The starting design is an 82-residue minibinder that lays two helices and the loop between them against its target, an M67 family metallopeptidase from a Chloroflexota bacterium.

Target sequence: MGEGQGEGETGDKRVGSPVPTFRIPNMPFLIPKHVLANIISHALETDPEECCGVLIGVENSAEEARRIQNNHSQPIRRYEMDPIALARAESEADVKGRRIVAIYHSHTHSQAYPSQTDVDNAVQSWWTEPYYVLISLVEKTRPIVRAYRISEDATVTETPITTDGQPYIETTR

Starting design: MREQLKRLRKRLYKEVMDLILANDPDSPASKELYAAFQRFHEADARFQKAERAGAPPAEIEAIFAEAMALAEELEEKVRRLQ

A model of the two together, with the target as the first chain:
């Protein structure tokens, strides 16, 4: 049931639903502290290569991270999720009534912002429903995490992150 | 063209990956199926890139025809394995 629900879908149109699905554009993305810690650890453990994976959850809320092997031939500067592992994560989420709500990867030498290649890949795969989460290790003692939406026209829009109901505290970088 | 390729890619990705997961992902048949999907994906990606760059319509149409031909080949492979 998570398939095909776009950003432009208006809520409250479905009569008879006991709990309406509510989605506001630009709503903060909730990443619990233990999930955030997991993806930061993944990035630090994989450095100097880029790590990647997905966040599983519902709507604008992550519940767990799934680390996925980076199969790219140049993994220091690029990532490519192992497609079998990705497909398994998606299938397992579907069985639990969950979905992939975010794709994450790390930048080991650049800021937490999608590169042109990152944007191109998202658009070319028609995969614009999830958030795109970037972890920057340009300063390895101060990892920076940011989230974005990437639209079909390649527009990148930052989404605020909250942790366990609190705003994610912005780092000084 | 764009909407047609979008629907086709979504459907074929799901069909291909479901077959691969239901079988041995390391088998030659699974590897060949995924490779065929990659060829279609690469043509679809070139279509999108040309469209976004404002390429001449004839160029966009030629890439679309290539992507559709690869999708038809992929559909046949899927049917043989279902």
């Amino acid at each position: 049931m998570g398939e095909g629900q776009g950003e432009g879908e208006t809520g409250d149109k479905r009569v008879g639903s006991p709990v309406p699905t509510f989605r506001i554009p630009n709503m903060p993305f909730l990443i619990p502290k233990h999930v955030l810690a997991n993806i930061i650890s993944h990035a630090l453990e994989t450095d100097p290569e880029e790590c990647c994976g997905v966040l599983i959850g519902v709507e604008n809320s992550a519940e767990e991270a799934r680390r996925i092997q980076n199969n790219h031939s140049q993994p220091i500067r690029r990532y490519e999720m192992d497609p079998i592992a990705l497909a398994r994560a998606e299938s397992e989420a579907d069985v639990k009534g969950r979905r992939i709500v975010a794709i994450y990867h790390s930048h080991t030498h650049s800021q937490a912002y999608p590169s042109q290649t990152d944007v191109d890949n998202a658009v070319q795969s028609w995969w614009t429903e999830p958030y795109y989460v970037l972890i920057s290790l340009v300063e390895k003692t101060r990892p920076i995490v940011r989230a974005y939406r990437i639209s079909e026209d390649a527009t990148v829009t930052e989404t605020p992150i909250t942790t366990d109901g609190q705003p994610y505290i912005e780092t000084t970088r | 063209m764009r909407e047609q390729l979008k629907r086709l890619r979504k459907r074929l990705y799901k069909e291909v990956m479901d077959l691969i997961l239901a079988n041995d992902p390391d088998s030659p048949a699974s590897k060949e199926l995924y490779a065929a999907f990659q060829r279609f994906h690469e043509a679809d990606a070139r279509f999108q890139k040309a469209e976004r760059a404002g390429a001449p319509p004839a160029e966009i149409e030629a890439i679309f025809a290539e992507a559709m031909a690869l999708a038809e080949e992929l559909e046949e492979k899927v049917r043989r394995l279902q």

At one end of the interface, the binder's Arg2, Lys6 and Arg9 (helix 1) and His41, Asp44, Ala45 and Gln48 (helix 2) gather around the target's Gln124, Ser125 and Trp126, where a helix runs into a loop. Arg2 and Lys6 also form salt bridges with target Glu152. At the other end, the binder's Met17, Leu21, Pro25 and Tyr34 cover a target helix bearing Pro83, Ile84, Ala87 and Arg88.

All structures and outcomes here come from computation, not from an assay. Each candidate is made from, and compared with, the best design so far, called the reference.

## Candidate 1

Will L21G with A45L let the binder engage the target more strongly?

Prediction: No, much less strongly. In the reference, Leu21 on helix 1 rests against target Ala87 and Arg88, and Ala45 on helix 2 meets target Gln124. The candidate cannot be placed reliably on the target. Glycine removes a nonpolar side chain and can loosen a helix, but either edit could be responsible.

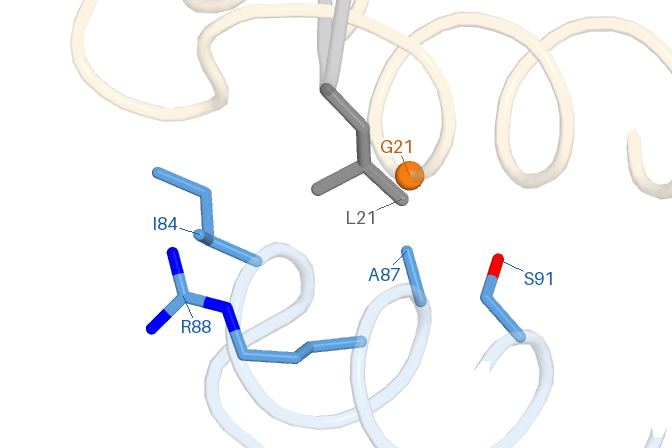
L21G near target Ile84, Ala87, Arg88 and Ser91, with the old side chain gray, the new one orange and target residues blue. These views use one predicted model apiece and draw its polar contacts as dashes; the discussion ignores those that don't recur across predictions.

## Candidate 2

Would ordering A45L alone give me a better binder than I have now?

Prediction: No, a much worse binder. Leucine still touches target Gln124, but binder Arg2 loses its salt bridge to target Glu152, and binder Asp44 its hydrogen bond to target Trp126. The extra bulk may keep neighbouring residues from seating properly.

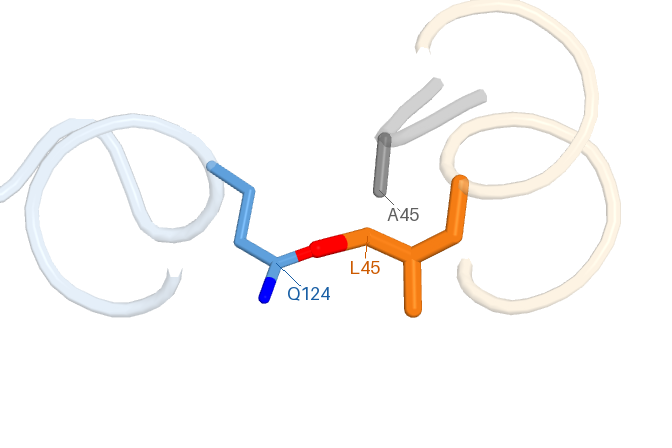
A45L beside target Gln124.

## Candidate 3

Is the candidate with R2Y and K6Y predicted to bind the target more strongly?

Prediction: No, it appears to bind far more weakly. Both original helix 1 residues lie against target Trp126 and pair with target Glu152. With tyrosines in their place, no dependable binding arrangement emerges. Removing both positive charges opposite the glutamate is a plausible cause, though the edits are not separated here.

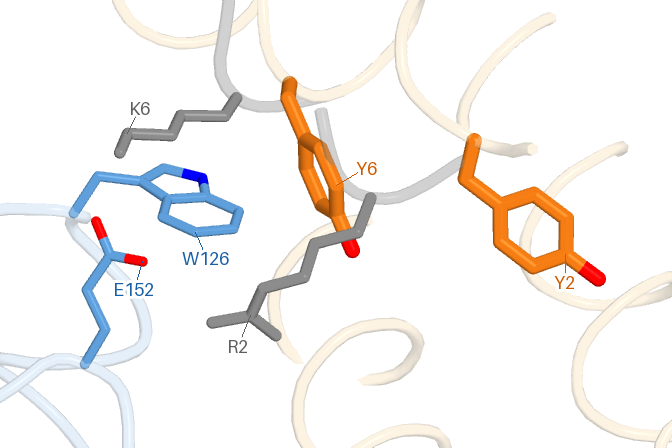
R2Y and K6Y laid onto the reference pose, with target Trp126 and Glu152.

## Candidate 4

If P25R were made, would you expect a stronger or weaker binder?

Prediction: Much weaker. Pro25, in the binder's loop, sits against target Ile84; with arginine, the binder's placement becomes uncertain. A flexible, positive side chain may be a poor match for a nonpolar spot close to target Arg88.

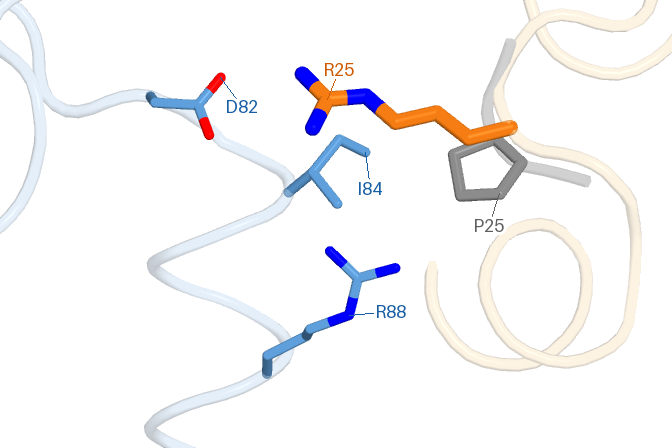
P25R laid onto the reference pose, with target Asp82, Ile84 and Arg88.

## Candidate 5

Is K6R expected to be better, worse or the same as the reference for binding?

Prediction: Worse. Like lysine, arginine at this helix 1 position leans on target Trp126 and forms a salt bridge with target Glu152. The contacts do not explain the decline, but keeping the charge is evidently not enough.

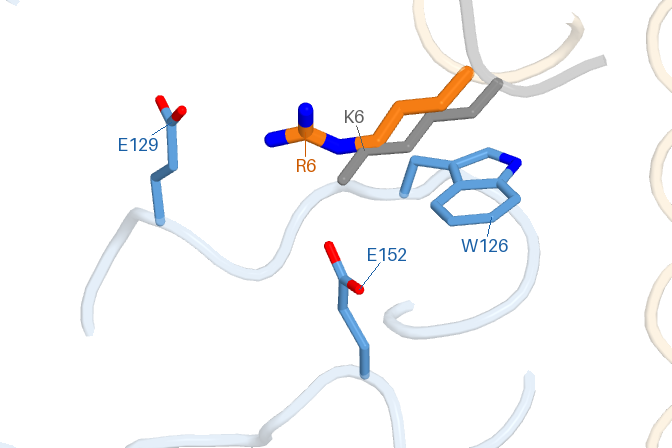
K6R with target Trp126, Glu129 and Glu152.

## Candidate 6

Can D44A be regarded as beneficial for engaging the target?

Prediction: Yes, it is highly beneficial. Asp44 on helix 2 hydrogen-bonds to target Trp126, whereas alanine makes a nonpolar contact with it. The binder shifts, and its Arg2 comes off that tryptophan. Shielding a carboxylate from water is costly, and the hydrogen bond probably does not repay that cost. This candidate becomes the reference.

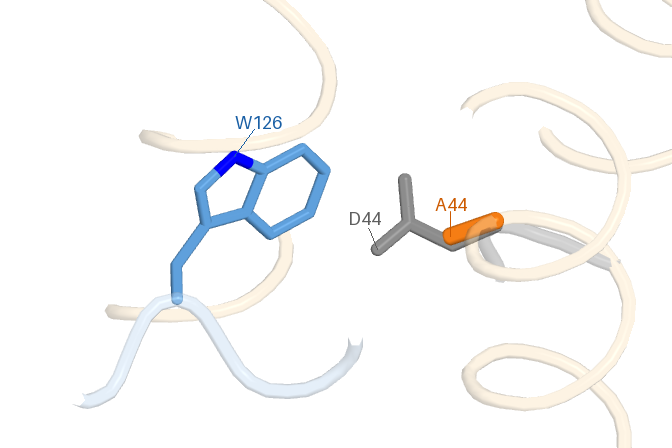
D44A beside target Trp126, with the old binder laid onto the new pose.

## Candidate 7

Will P25W give the binder a stronger hold on the target?

Prediction: No, a weaker one. Tryptophan keeps the loop's contact with target Ile84, but the binder moves, bringing its Glu3 near target Glu152. The large ring may force this adjustment, and repulsion between the negative charges could add to the cost.

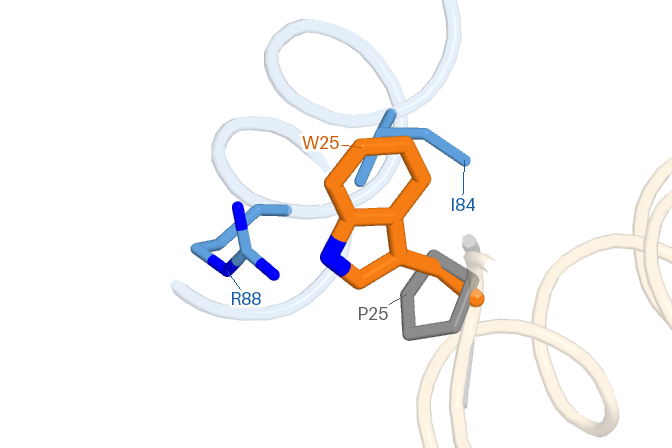
P25W with target Ile84 and Arg88.

## Candidate 8

Would choosing A45Y give me a better binder than the reference?

Prediction: No, a worse binder. Tyrosine meets target Gln124 as alanine does, but the binder settles differently. Together with A45L, this suggests that helix 2 passes too close to the target here to accommodate a large side chain.

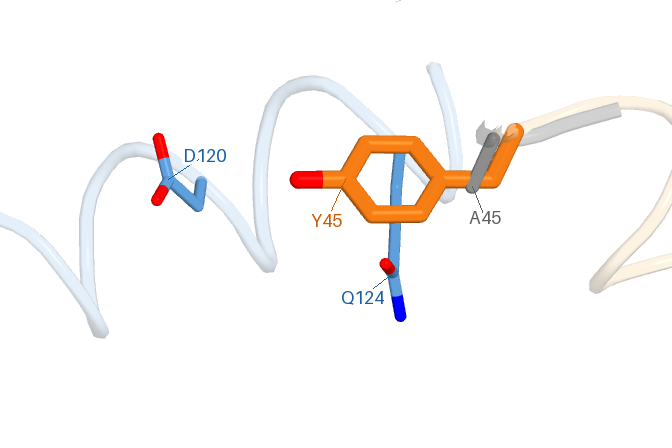
A45Y with target Asp120 and Gln124.

## Candidate 9

Is the Q48F candidate predicted to bind more strongly?

Prediction: No, it appears to bind much more weakly. Gln48 on helix 2 hydrogen-bonds to the backbone of target Val123 and Gln124 and nestles against Gln124 and Trp126. Phenylalanine retains only the nonpolar contact with Gln124. As the binder shifts, its Met17 reaches target Ile84, but its His41 and Ala45 leave target Gln124 and its Arg2 loses the bridge to target Glu152. The glutamine amide likely anchors this helix through bonds a phenyl ring cannot form.

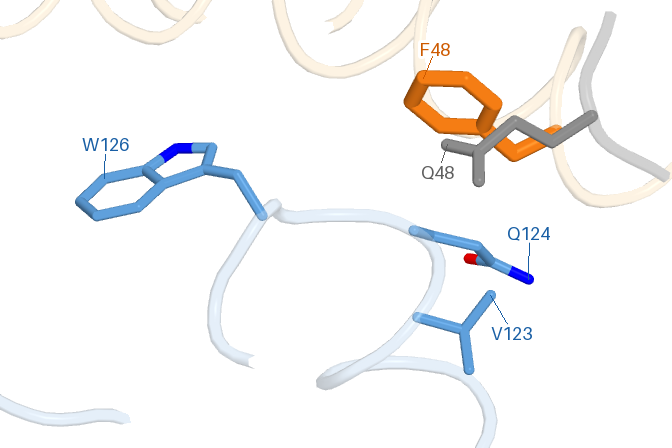
Q48F with target Val123, Gln124 and Trp126.

## Candidate 10

If K10E and Y34M were made together, would you expect a stronger or weaker binder?

Prediction: Weaker. Position 10 on helix 1 has no lasting target contact before or after, and methionine at 34 on helix 2 preserves tyrosine's contact with target Pro83. Still, the binder moves and its His41 parts from target Gln124. Added negative charge near an acidic target surface, or loss of the aromatic ring, might be responsible.

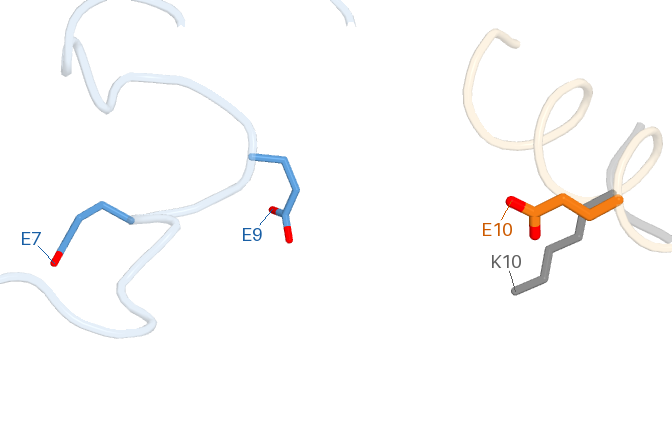
K10E with target Glu7 and Glu9.

## Candidate 11

For predicted binding, is L5W better, worse or the same as the reference?

Prediction: Much worse. In the reference, Leu5 on helix 1 touches target Trp126, while its replacement finds no stable partner on the target. The binder is displaced, losing both its His41 contact and its Gln48 hydrogen bond with target Gln124. The bulky ring probably does not fit where leucine does.

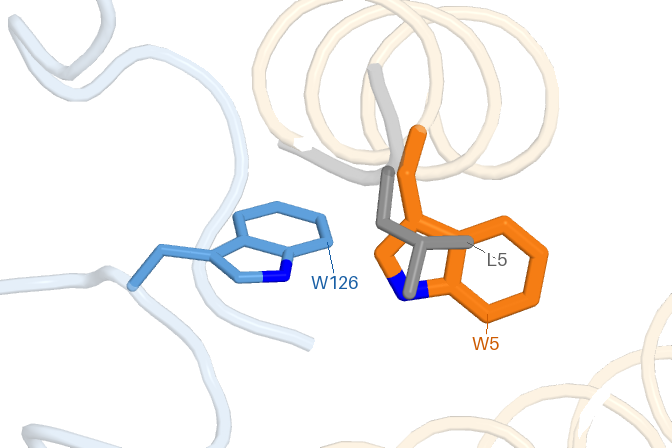
L5W beside target Trp126.

## Candidate 12

Can R2Y with R52K be considered helpful for target engagement?

Prediction: Yes, the pair is beneficial. Binder Arg2 offers a salt bridge to target Glu152; tyrosine instead hydrogen-bonds to target Glu152 and Trp126 and lies against the tryptophan. Binder position 52 only grazes the target, at Glu152 before and Ala154 after, and binder Tyr13 gains contact with target Gln5. The contacts point toward Tyr2, though neither edit is tested alone. Both carry forward in the new reference.

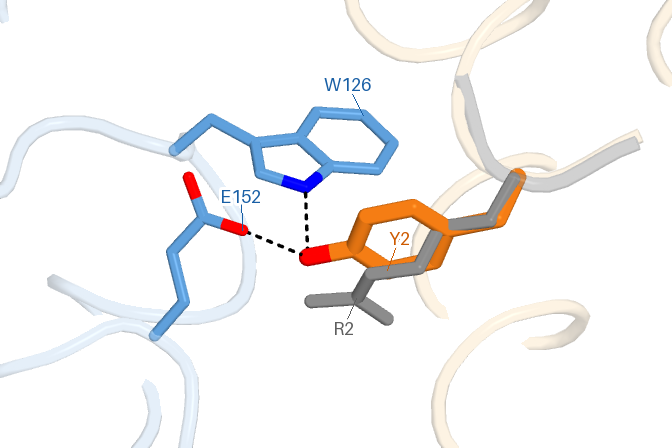
R2Y with target Trp126 and Glu152.

## Candidate 13

Will L5E let the binder engage the target more strongly?

Prediction: No, far less strongly. Binder Leu5 now only brushes target Trp126, and glutamate makes fuller contact. However, binder Tyr2 loses its hydrogen bond to target Glu152. Binder Arg9 leaves target Ser125 for the backbone of Gln124, and binder Met17 picks up target Ile84. As at position 44, an acid against the tryptophan seems unfavorable.

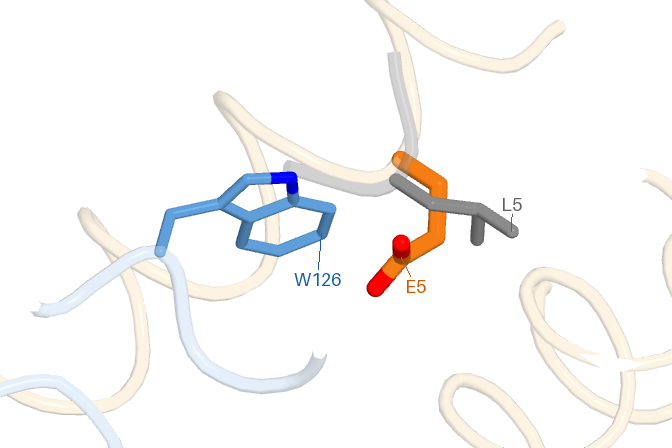
L5E beside target Trp126.

## Candidate 14

Would ordering R9Q give me a better binder than I have now?

Prediction: No, a roughly equivalent binder. Arg9 on helix 1 contacts target Ser125 and Trp126 and hydrogen-bonds to the Ser125 backbone. Glutamine keeps only the Trp126 contact, and binder Tyr13 leaves target Gln5. Meanwhile, binder Lys10 gains a hydrogen bond to the target's Trp126 backbone and a salt bridge with its Glu129, which may offset the losses. The reference is unchanged.

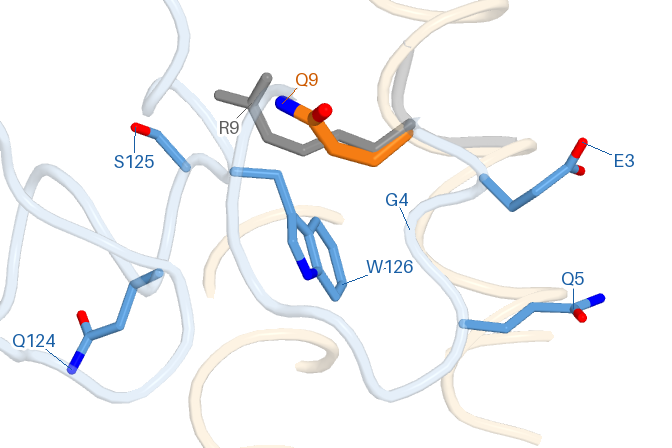
R9Q with target Gln5, Gln124, Ser125 and Trp126.

## Candidate 15

Is the candidate with K14Y and L21A predicted to bind more strongly?

Prediction: No, it appears to bind far more weakly. On helix 1, Lys14 scarcely reaches target Gln5, whereas Leu21 covers target Ala87 and Arg88. After the edits, the binder has no convincing position on the target. Both candidates that shorten Leu21 end this way, suggesting that its bulk matters, although each carries a second edit.

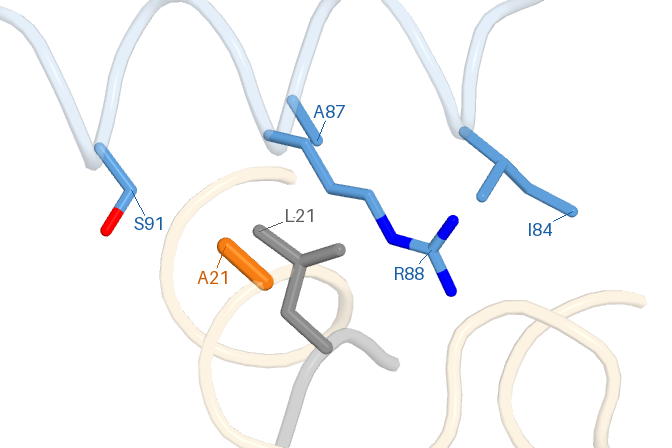
L21A with target Ile84, Ala87, Arg88 and Ser91.

## Candidate 16

If K6L were made, would you call the modelled binder stronger or weaker?

Prediction: Much weaker. Leucine maintains lysine's contact with target Trp126 but cannot form its salt bridge with target Glu152. Binder Tyr2 also loses its hydrogen bond to that glutamate, and binder Tyr13 leaves target Gln5. The lysine's charge seems to help hold this end of helix 1 in place.

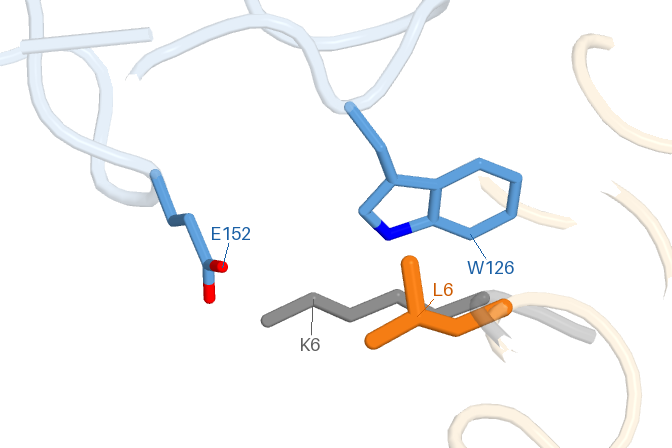
K6L with target Trp126 and Glu152.

## Candidate 17

Is P25I with A44S expected to bind better, worse or the same as the reference?

Prediction: About the same. Isoleucine takes over proline's contact with target Ile84, while serine only skims target Trp126, where alanine sits closely. The binder's Tyr13 and His41 lose touch with target Gln5 and Ser125, respectively. Both edits seem tolerated, though opposing effects could cancel. Neither is kept.

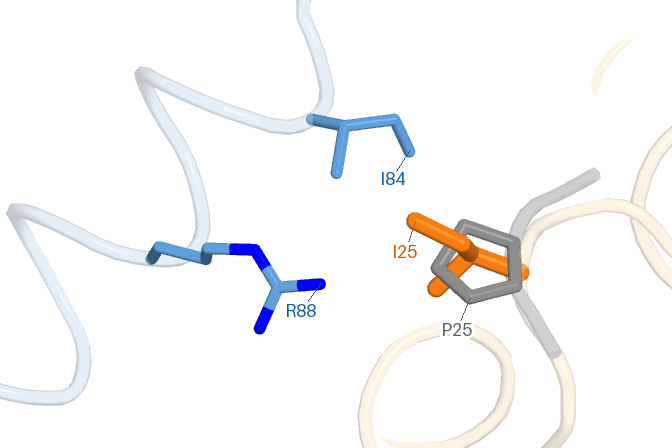
P25I with target Ile84 and Arg88.

## Candidate 18

Can R9Y be regarded as beneficial for engaging the target?

Prediction: Yes, it is beneficial. Tyrosine gives up arginine's hydrogen bond to the target's Ser125 backbone but stays against Ser125 and Trp126. The binder's Leu5 and Lys10 close in on that tryptophan, and Lys10 forms a salt bridge with target Glu129. R9Q also gains this bridge without improving, so the ring's fuller packing may make the difference. R9Y is kept.

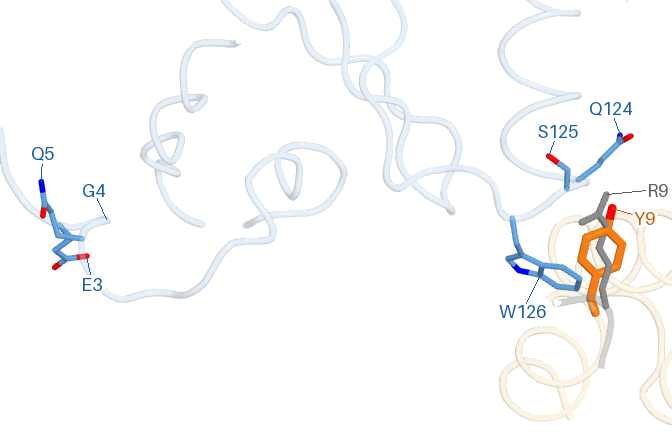
R9Y with target Gln5, Gln124, Ser125 and Trp126.

## The final design

Candidate 18 is the best overall, carrying R2Y, R9Y, D44A and R52K. It is predicted to bind far better than the starting design, and its interface is modelled with confidence.

Final sequence: MYEQLKRLYKRLYKEVMDLILANDPDSPASKELYAAFQRFHEAAARFQKAEKAGAPPAEIEAIFAEAMALAEELEEKVRRLQ

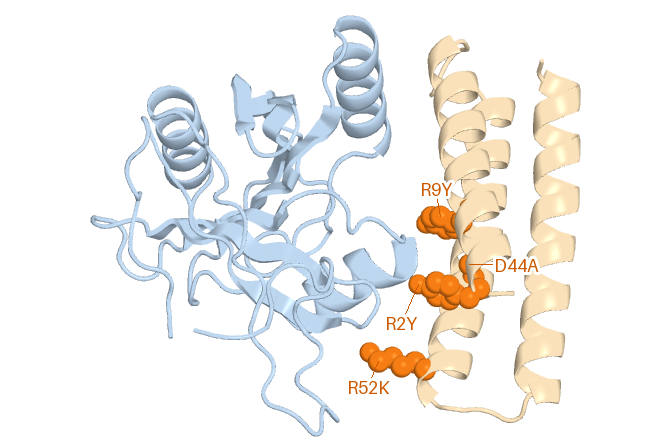
The whole final complex, with the target pale blue, the binder pale orange and side chains that differ from the start as orange spheres.

## What this target wants

The predictions favor surrounding target Trp126 with aromatic and nonpolar surfaces, supplied by the binder's Tyr2, Leu5, Tyr9 and Ala44 and the carbon chains of Lys6 and Lys10. Polar contacts complete this patch: binder Tyr2 and Lys6 meet target Glu152, binder Lys10 pairs with target Glu129, and the amide of binder Gln48 bonds to the backbone of target Val123 and Gln124. Binder His41 and a small Ala45 rest against target Gln124.

On the target helix spanning Pro83 to Arg88, they favor keeping the largely nonpolar cover of binder Met17, Leu21 and Tyr34, with proline or possibly isoleucine at 25.

In the binder, the predictions argue against acids at 5 or 44, tryptophan at 5, large side chains at 45, and arginine or tryptophan at 25. They also disfavor replacing Lys6, even with arginine, trading the Gln48 amide for a phenyl ring and, less certainly, shortening Leu21.